# Tuning a minibinder against a DUF1801 protein

The target is a DUF1801 domain-containing protein from an Acidobacteriota bacterium: MATSSDFEAIFARLRSILAPHSVRLSVKADAPDHYCLEIPLSPKVNKGFPVGWVKIGRGYVSYHFMPVYMFPELRASISQKLRARMQGKSCFNFKVVDEDLFKELEQVTEKGFAIAKDAGYEP

The starting minibinder has 83 residues: GITLEELKEEIEEFKEAVRKSGGDSDKFIYEFFEILDLVHEVLEDNSDAKEELRELLYEVYEEFFKNSPNADIILKMVENLFE

Predicted starting complex, target first:
């Protein structure tokens, strides 16, 4: 069973993937156990819309990134190792620190925001 | 993972929660996205439930999200779940 300090370390690292993107997005939540970004008003977004969030849960830390759901090419590019941590099309669950997977998730996140911007979802 | 019957219970609980809020469906958008992920997981193990779950999710969309500001995006997400 992972300890609460392990989950805090996972959360901090995953939050660090999302936080740089806040400069052009809306921060909906910024708490010790929950960090959430929304896309603001834009050509295709008529009201703040969830795009990425990380949350400490009971049994794992979950990382949610909606571009993986929305853009099949992005989802298809994910390695089998990272895909093994997915729940559904947009959520990644972690019980331990795995920096190789976190680095891949960072790359997926950068690509996802670039695709979303080119598609007109960001202002 | 959760079973098909557990998923149906989760969806019904979601519908009741939104109705109790007075239909404030935008407040429940994060919970709805979690339901979409659960539907995807359940379909991997229950492919014969595809049509039943499609109908159920379209009913949820029609009742709660078709008039929301981002209805078009939400509909595309529901459709993408079923190809």

The target's site combines a hydrophobic patch (F49, P50, W53, M66, Y69) with loops around N46 and G88. The binder covers it with helix 2, helix 4 and the loop leading into helix 4.

Every structure and effect on binding here comes from computation, not experiment. Each mutant is built on the best design so far, the baseline, and its changes carry forward only if it becomes the new baseline.

## 1. N70S

How does N70S bind compared with the starting design? It is predicted to bind far more weakly. In the binder's loop, N70 hydrogen-bonds to the backbone of target N46 and K47 and rests against target F49. Serine may be too short to do the same, but the mutant cannot be placed reliably on the target.

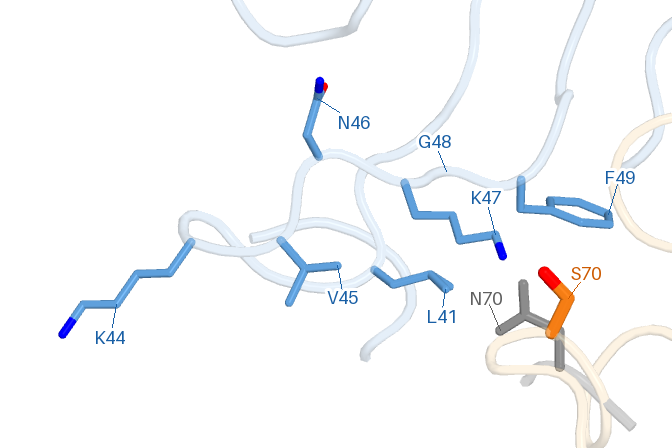
N70S beside target N46, K47 and F49, with the old side chain gray, the new one orange and target residues blue. Dashes in these pictures mark polar contacts in a single prediction; a bond that most other predictions lack is treated as absent in the text.

## 2. A71T

Does A71T outperform the baseline? Yes, it is predicted to bind better and becomes the new baseline. Neither residue at this helix 4 position keeps in touch with the target, so the contacts do not explain the gain.

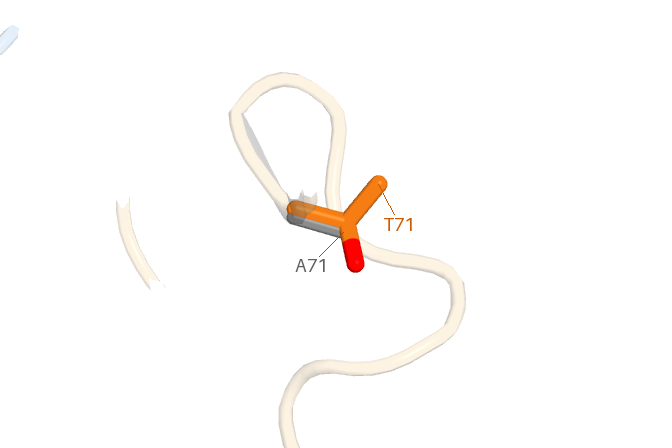
A71T, with no target residue close enough to draw.

## 3. I2L

Would I2L be a gain or a loss for binding? A predicted loss. This loop position near the binder's N terminus makes no lasting target contact in either form. Binder D37 newly touches target Q87, which offers no clear explanation.

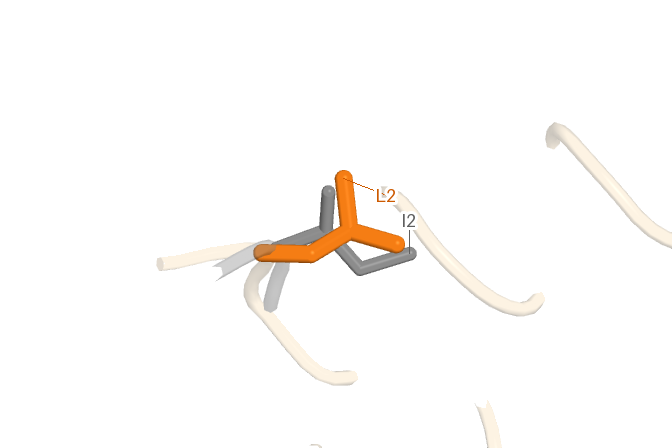
I2L, with no target residue within drawing range.

## 4. H40Y and L81Y

Is H40Y with L81Y likely to gain or lose affinity? It is expected to lose a great deal. On helix 2, Y40 lies against target G88 and K89 as histidine did, while on helix 4, Y81 presses on target Y69, which leucine only grazed.

However, binder D37 and E41 lose their hydrogen bonds to target S90 and G88, respectively. The added bulk may unsettle this polar region, though neither change can be blamed alone.

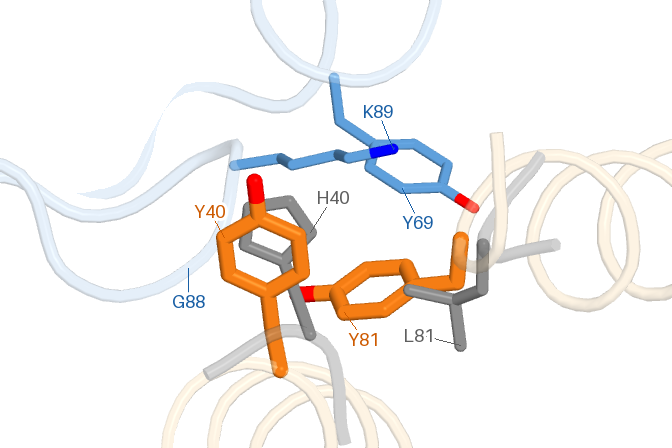
H40Y and L81Y with target Y69, G88 and K89.

## 5. F33Q and D37N

How does F33Q with D37N compare with the baseline? Its modelled binding is much weaker. On helix 2, Q33 keeps target W53 and M66 and hydrogen-bonds to S90, but gives up phenylalanine's contacts with F49 and P50. Binder N37 retains aspartate's hydrogen bonds without its charge. A polar group in the hydrophobic patch, the missing charge, or both could be responsible.

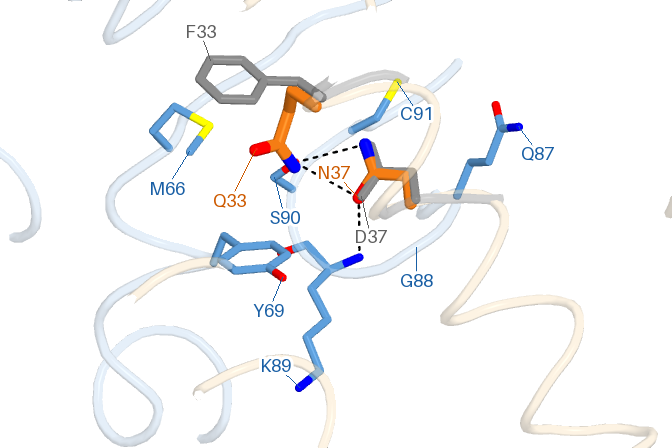
F33Q and D37N with target M66, G88, K89 and S90.

## 6. E34D

Does E34D outperform the baseline? No, predicted binding is on par. On helix 2, E34 has no stable target partner, and the shorter aspartate only brushes target H64, so little seems to be at stake.

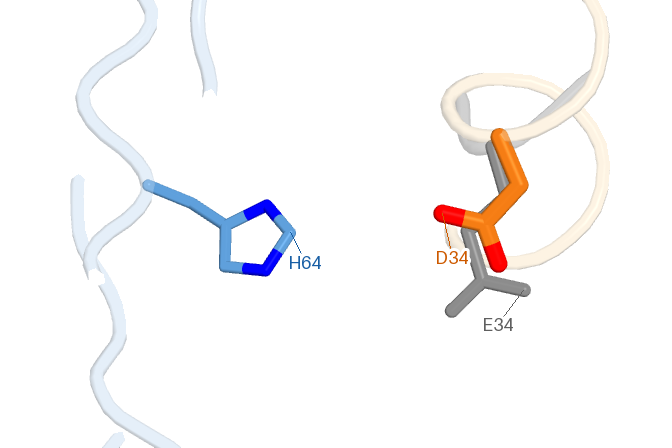
E34D near target H64.

## 7. F33L and I73V

Would F33L with I73V be a gain or a loss? Neither, by prediction. Binder L33 lets go of target F49, which binder I29 picks up, and V73 on helix 4 loses target V45 but keeps F49 and Y121. The smaller hydrophobic residues appear to cover enough of the patch, although opposing effects could cancel.

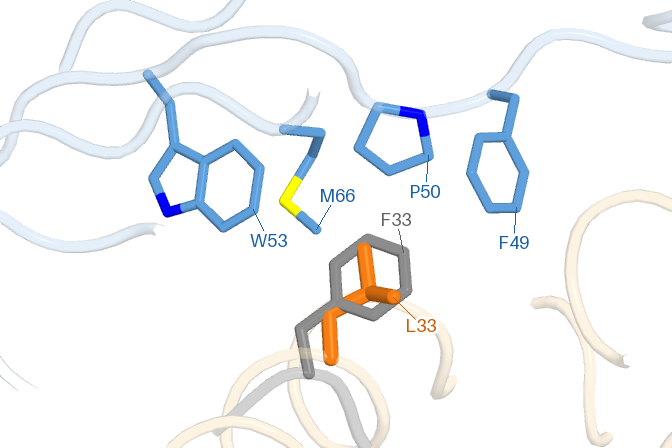
F33L with target F49, P50, W53 and M66.

## 8. H40W and P69G

Is H40W with P69G likely to gain or lose affinity? A large loss is predicted. Binder W40 still meets target G88 and K89. In the binder's loop, G69 keeps a backbone hydrogen bond to target N46 but lacks proline's packing against N46 and K47. The bond from binder D37 to target S90 also disappears. A looser loop or a crowding indole could each contribute.

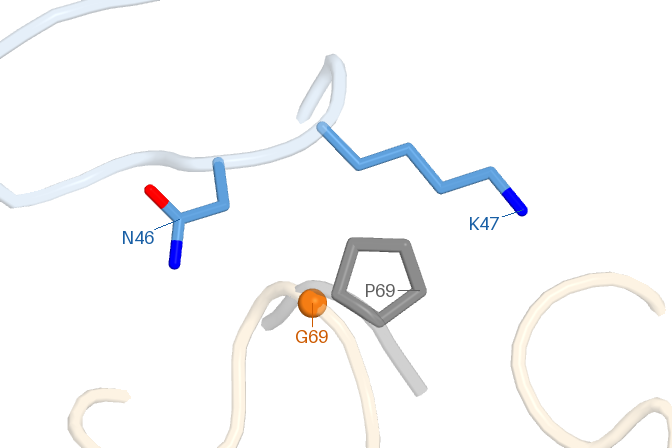
P69G with target N46 and K47.

## 9. F33I

How does F33I bind compared with the baseline? More tightly in the model, making it the new baseline. I33 keeps target P50, W53 and M66, while binder I29 takes over target F49. Binder D37 adds a hydrogen bond to the backbone of target S90, and binder K76 reaches target M70.

Isoleucine's shape may let helix 2 settle more snugly. The F33L and I73V mutant shows similar shifts without a gain, so these contacts are at most part of the explanation.

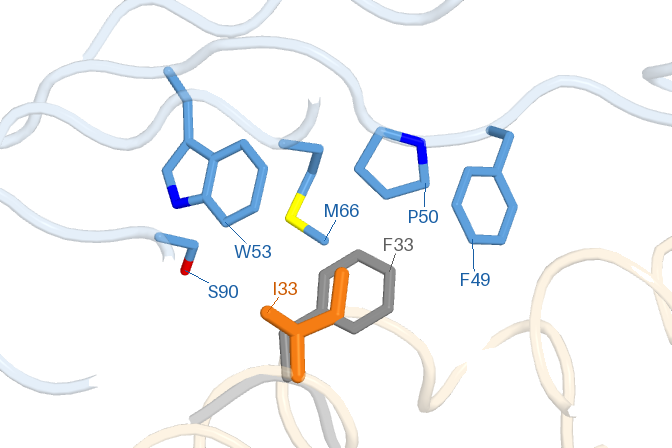
F33I with target F49, P50, W53, M66 and S90.

## 10. Y30W and E41S

Does Y30W with E41S outperform the baseline? No, it is predicted to bind less well. On helix 2, W30 extends to target K28 and H34 but forfeits tyrosine's hydrogen bond to target E38. Binder S41 still bonds to the backbone of target G88, without glutamate's packing against Q87 and G88. Either loss might outweigh the larger ring's reach.

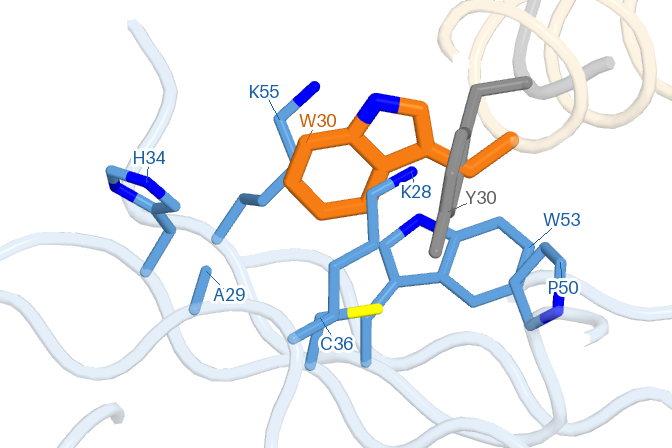
Y30W with target K28, H34, C36, P50 and W53.

## 11. D26P and P69N

Would D26P with P69N be a gain or a loss? A large computed loss. Proline on helix 2 touches target K47 but cannot replace aspartate's salt bridge to it. Binder N69 also touches that lysine, but drops proline's contacts with target N46. Together they probably loosen the hold on this target loop.

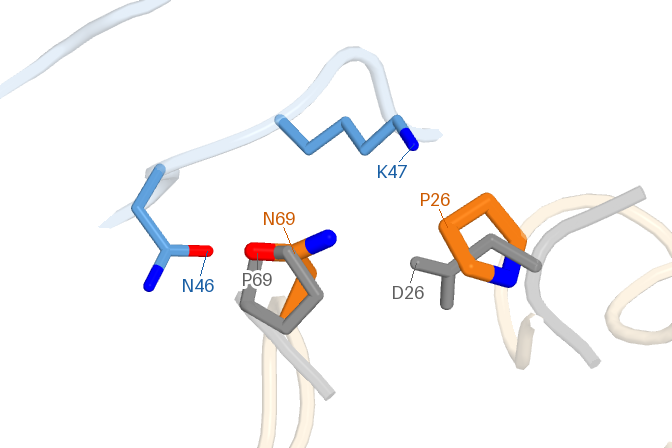
D26P and P69N with target N46 and K47.

## 12. I73L

Is I73L likely to gain or lose affinity? Likely neither, as predicted affinity holds. Like valine earlier, leucine keeps target F49 and Y121 and loses V45, suggesting that this last contact is dispensable.

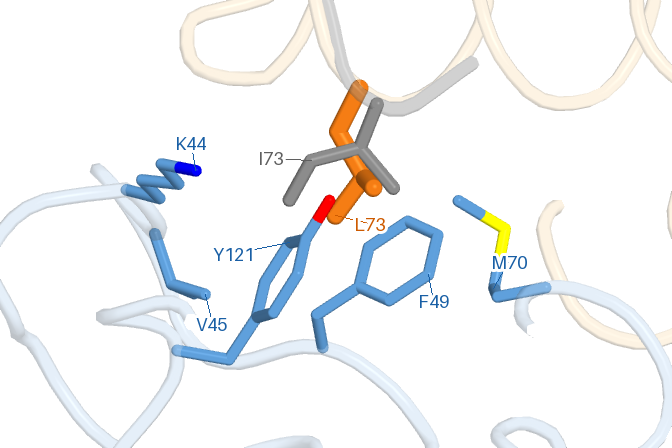
I73L with target V45, F49 and Y121.

## 13. D26E

How does D26E bind compared with the baseline? About equally in the model. Glutamate keeps the negative charge but only skims target K47, so the salt bridge made by aspartate does not appear essential.

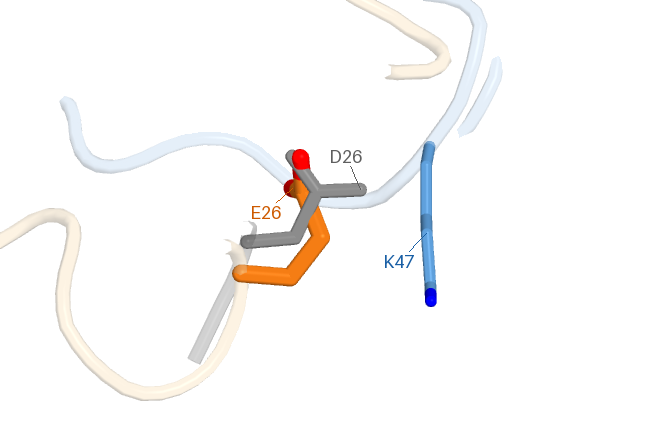
D26E beside target K47.

## 14. M77I

Does M77I outperform the baseline? No, its predicted binding falls far short. On helix 4, isoleucine still meets target F49, Y69 and M70 and adds M66, but the backbone hydrogen bond to target Y69 is gone. Binder N80 also loses its packing there, and binder I33 leaves target P50. A side chain branched near the backbone may seat the helices less well than flexible methionine.

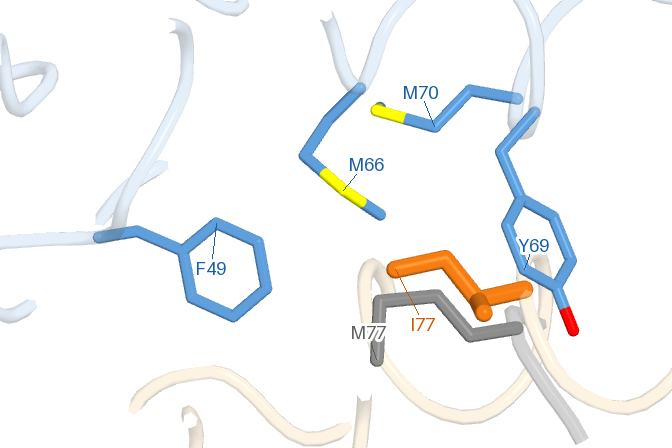
M77I with target F49, M66, Y69 and M70.

## 15. E34D and L38M

Would E34D with L38M be a gain or a loss? A predicted gain, and both helix 2 changes enter the baseline. D34 only brushes target H64, and position 38 has no lasting target contact before or after. E34D alone is neutral on an earlier baseline, which points toward L38M or the combination, but the contacts reveal no mechanism.

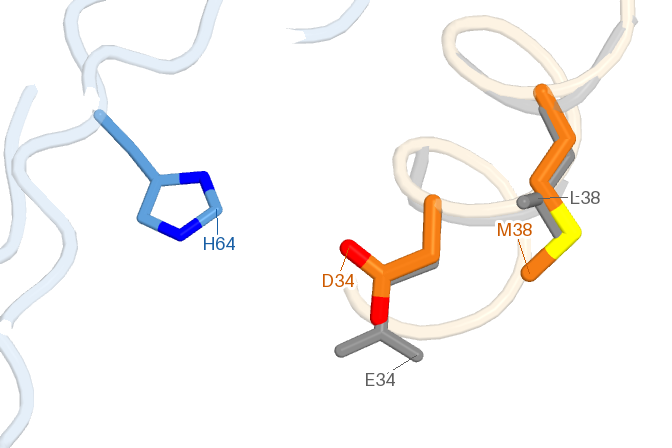
E34D and L38M with target H64.

## 16. I33V and H40Q

Is I33V with H40Q likely to gain or lose affinity? It is expected to lose heavily. The shorter V33 keeps target W53 and M66 but no longer reaches P50, while Q40 preserves histidine's contacts with target G88 and K89. Valine may underfill the patch, though a cost from glutamine cannot be excluded.

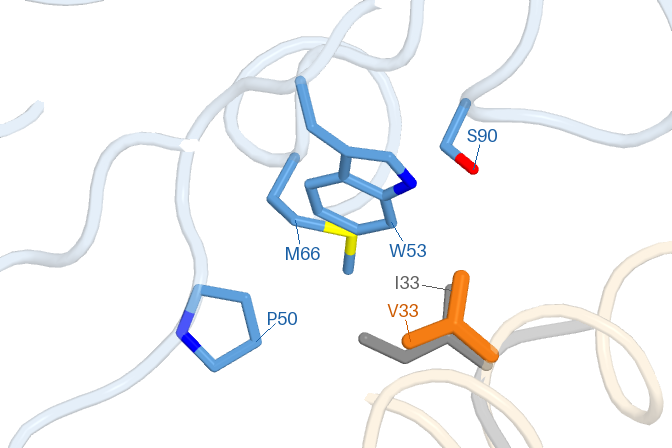
I33V with target P50, W53, M66 and S90.

## 17. Y30S and N80D

How does Y30S with N80D compare with the baseline? It is predicted to bind far more weakly. Binder S30 loses tyrosine's contacts with target C36 and E38. On helix 4, D80 forms a salt bridge to target K89 but stops packing against target Y69. The binder shifts position, and new salt bridges to target K28 and K55 apparently cannot repay the packing lost along helix 2.

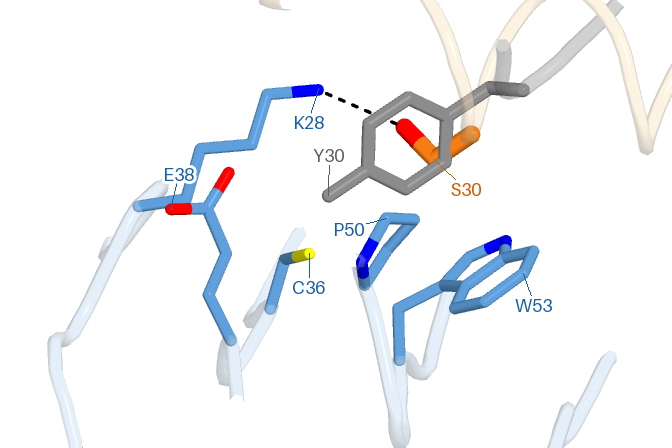
Y30S with target K28, C36, E38, P50 and W53.

## 18. K27N

Does K27N outperform the baseline? No, modelled binding is weaker. Neither residue holds a target contact that would explain this, although asparagine's lower helix propensity might disturb helix 2.

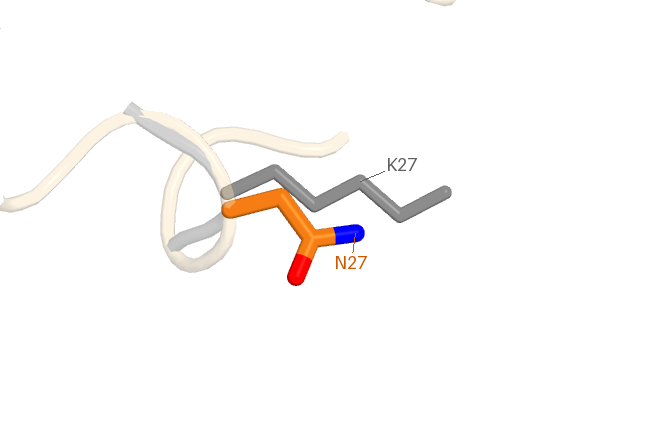
K27N, with no target residue near enough to show.

## What this target wants from a binder

The best design carries F33I, E34D, L38M and A71T, and is predicted to bind far better than the start: GITLEELKEEIEEFKEAVRKSGGDSDKFIYEFIDILDMVHEVLEDNSDAKEELRELLYEVYEEFFKNSPNTDIILKMVENLFE

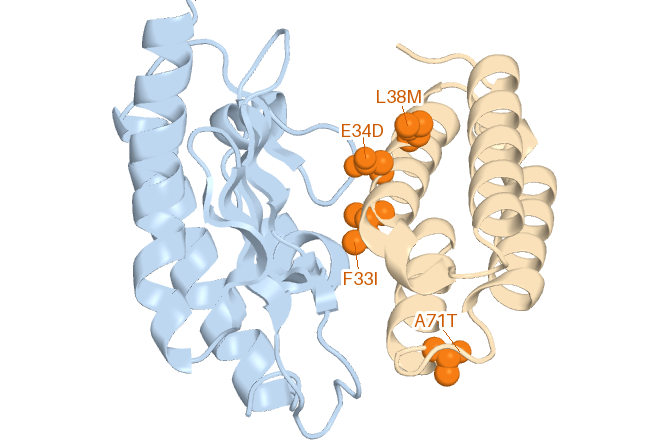
The final complex, with the target pale blue, the binder pale orange and the side chains changed from the start as orange spheres.

The predictions favor a closely fitted hydrophobic center, with binder I29, Y30, I33, I73 and M77 covering the patch around target F49, P50, W53 and M66. Isoleucine is preferred to phenylalanine at 33, and methionine strongly to isoleucine at 77, while 73 accepts leucine. Tyrosine at 30 supplies both a ring and a hydrogen bond to target E38.

Around this center, they favor hydrogen bonds to the target's loops: binder P69 and N70 at target N46 and K47, and binder D37, E41 and N80 at target G88 to S90, with binder H40 packed alongside. Either acidic residue serves at binder position 26.

The predictions argue against serine at 70 and, on the less certain evidence of paired changes, against small or polar residues at 33, serine or tryptophan at 30, and replacing H40 or P69. Positions without steady target contacts also deserve attention, since changes there move predicted binding in both directions.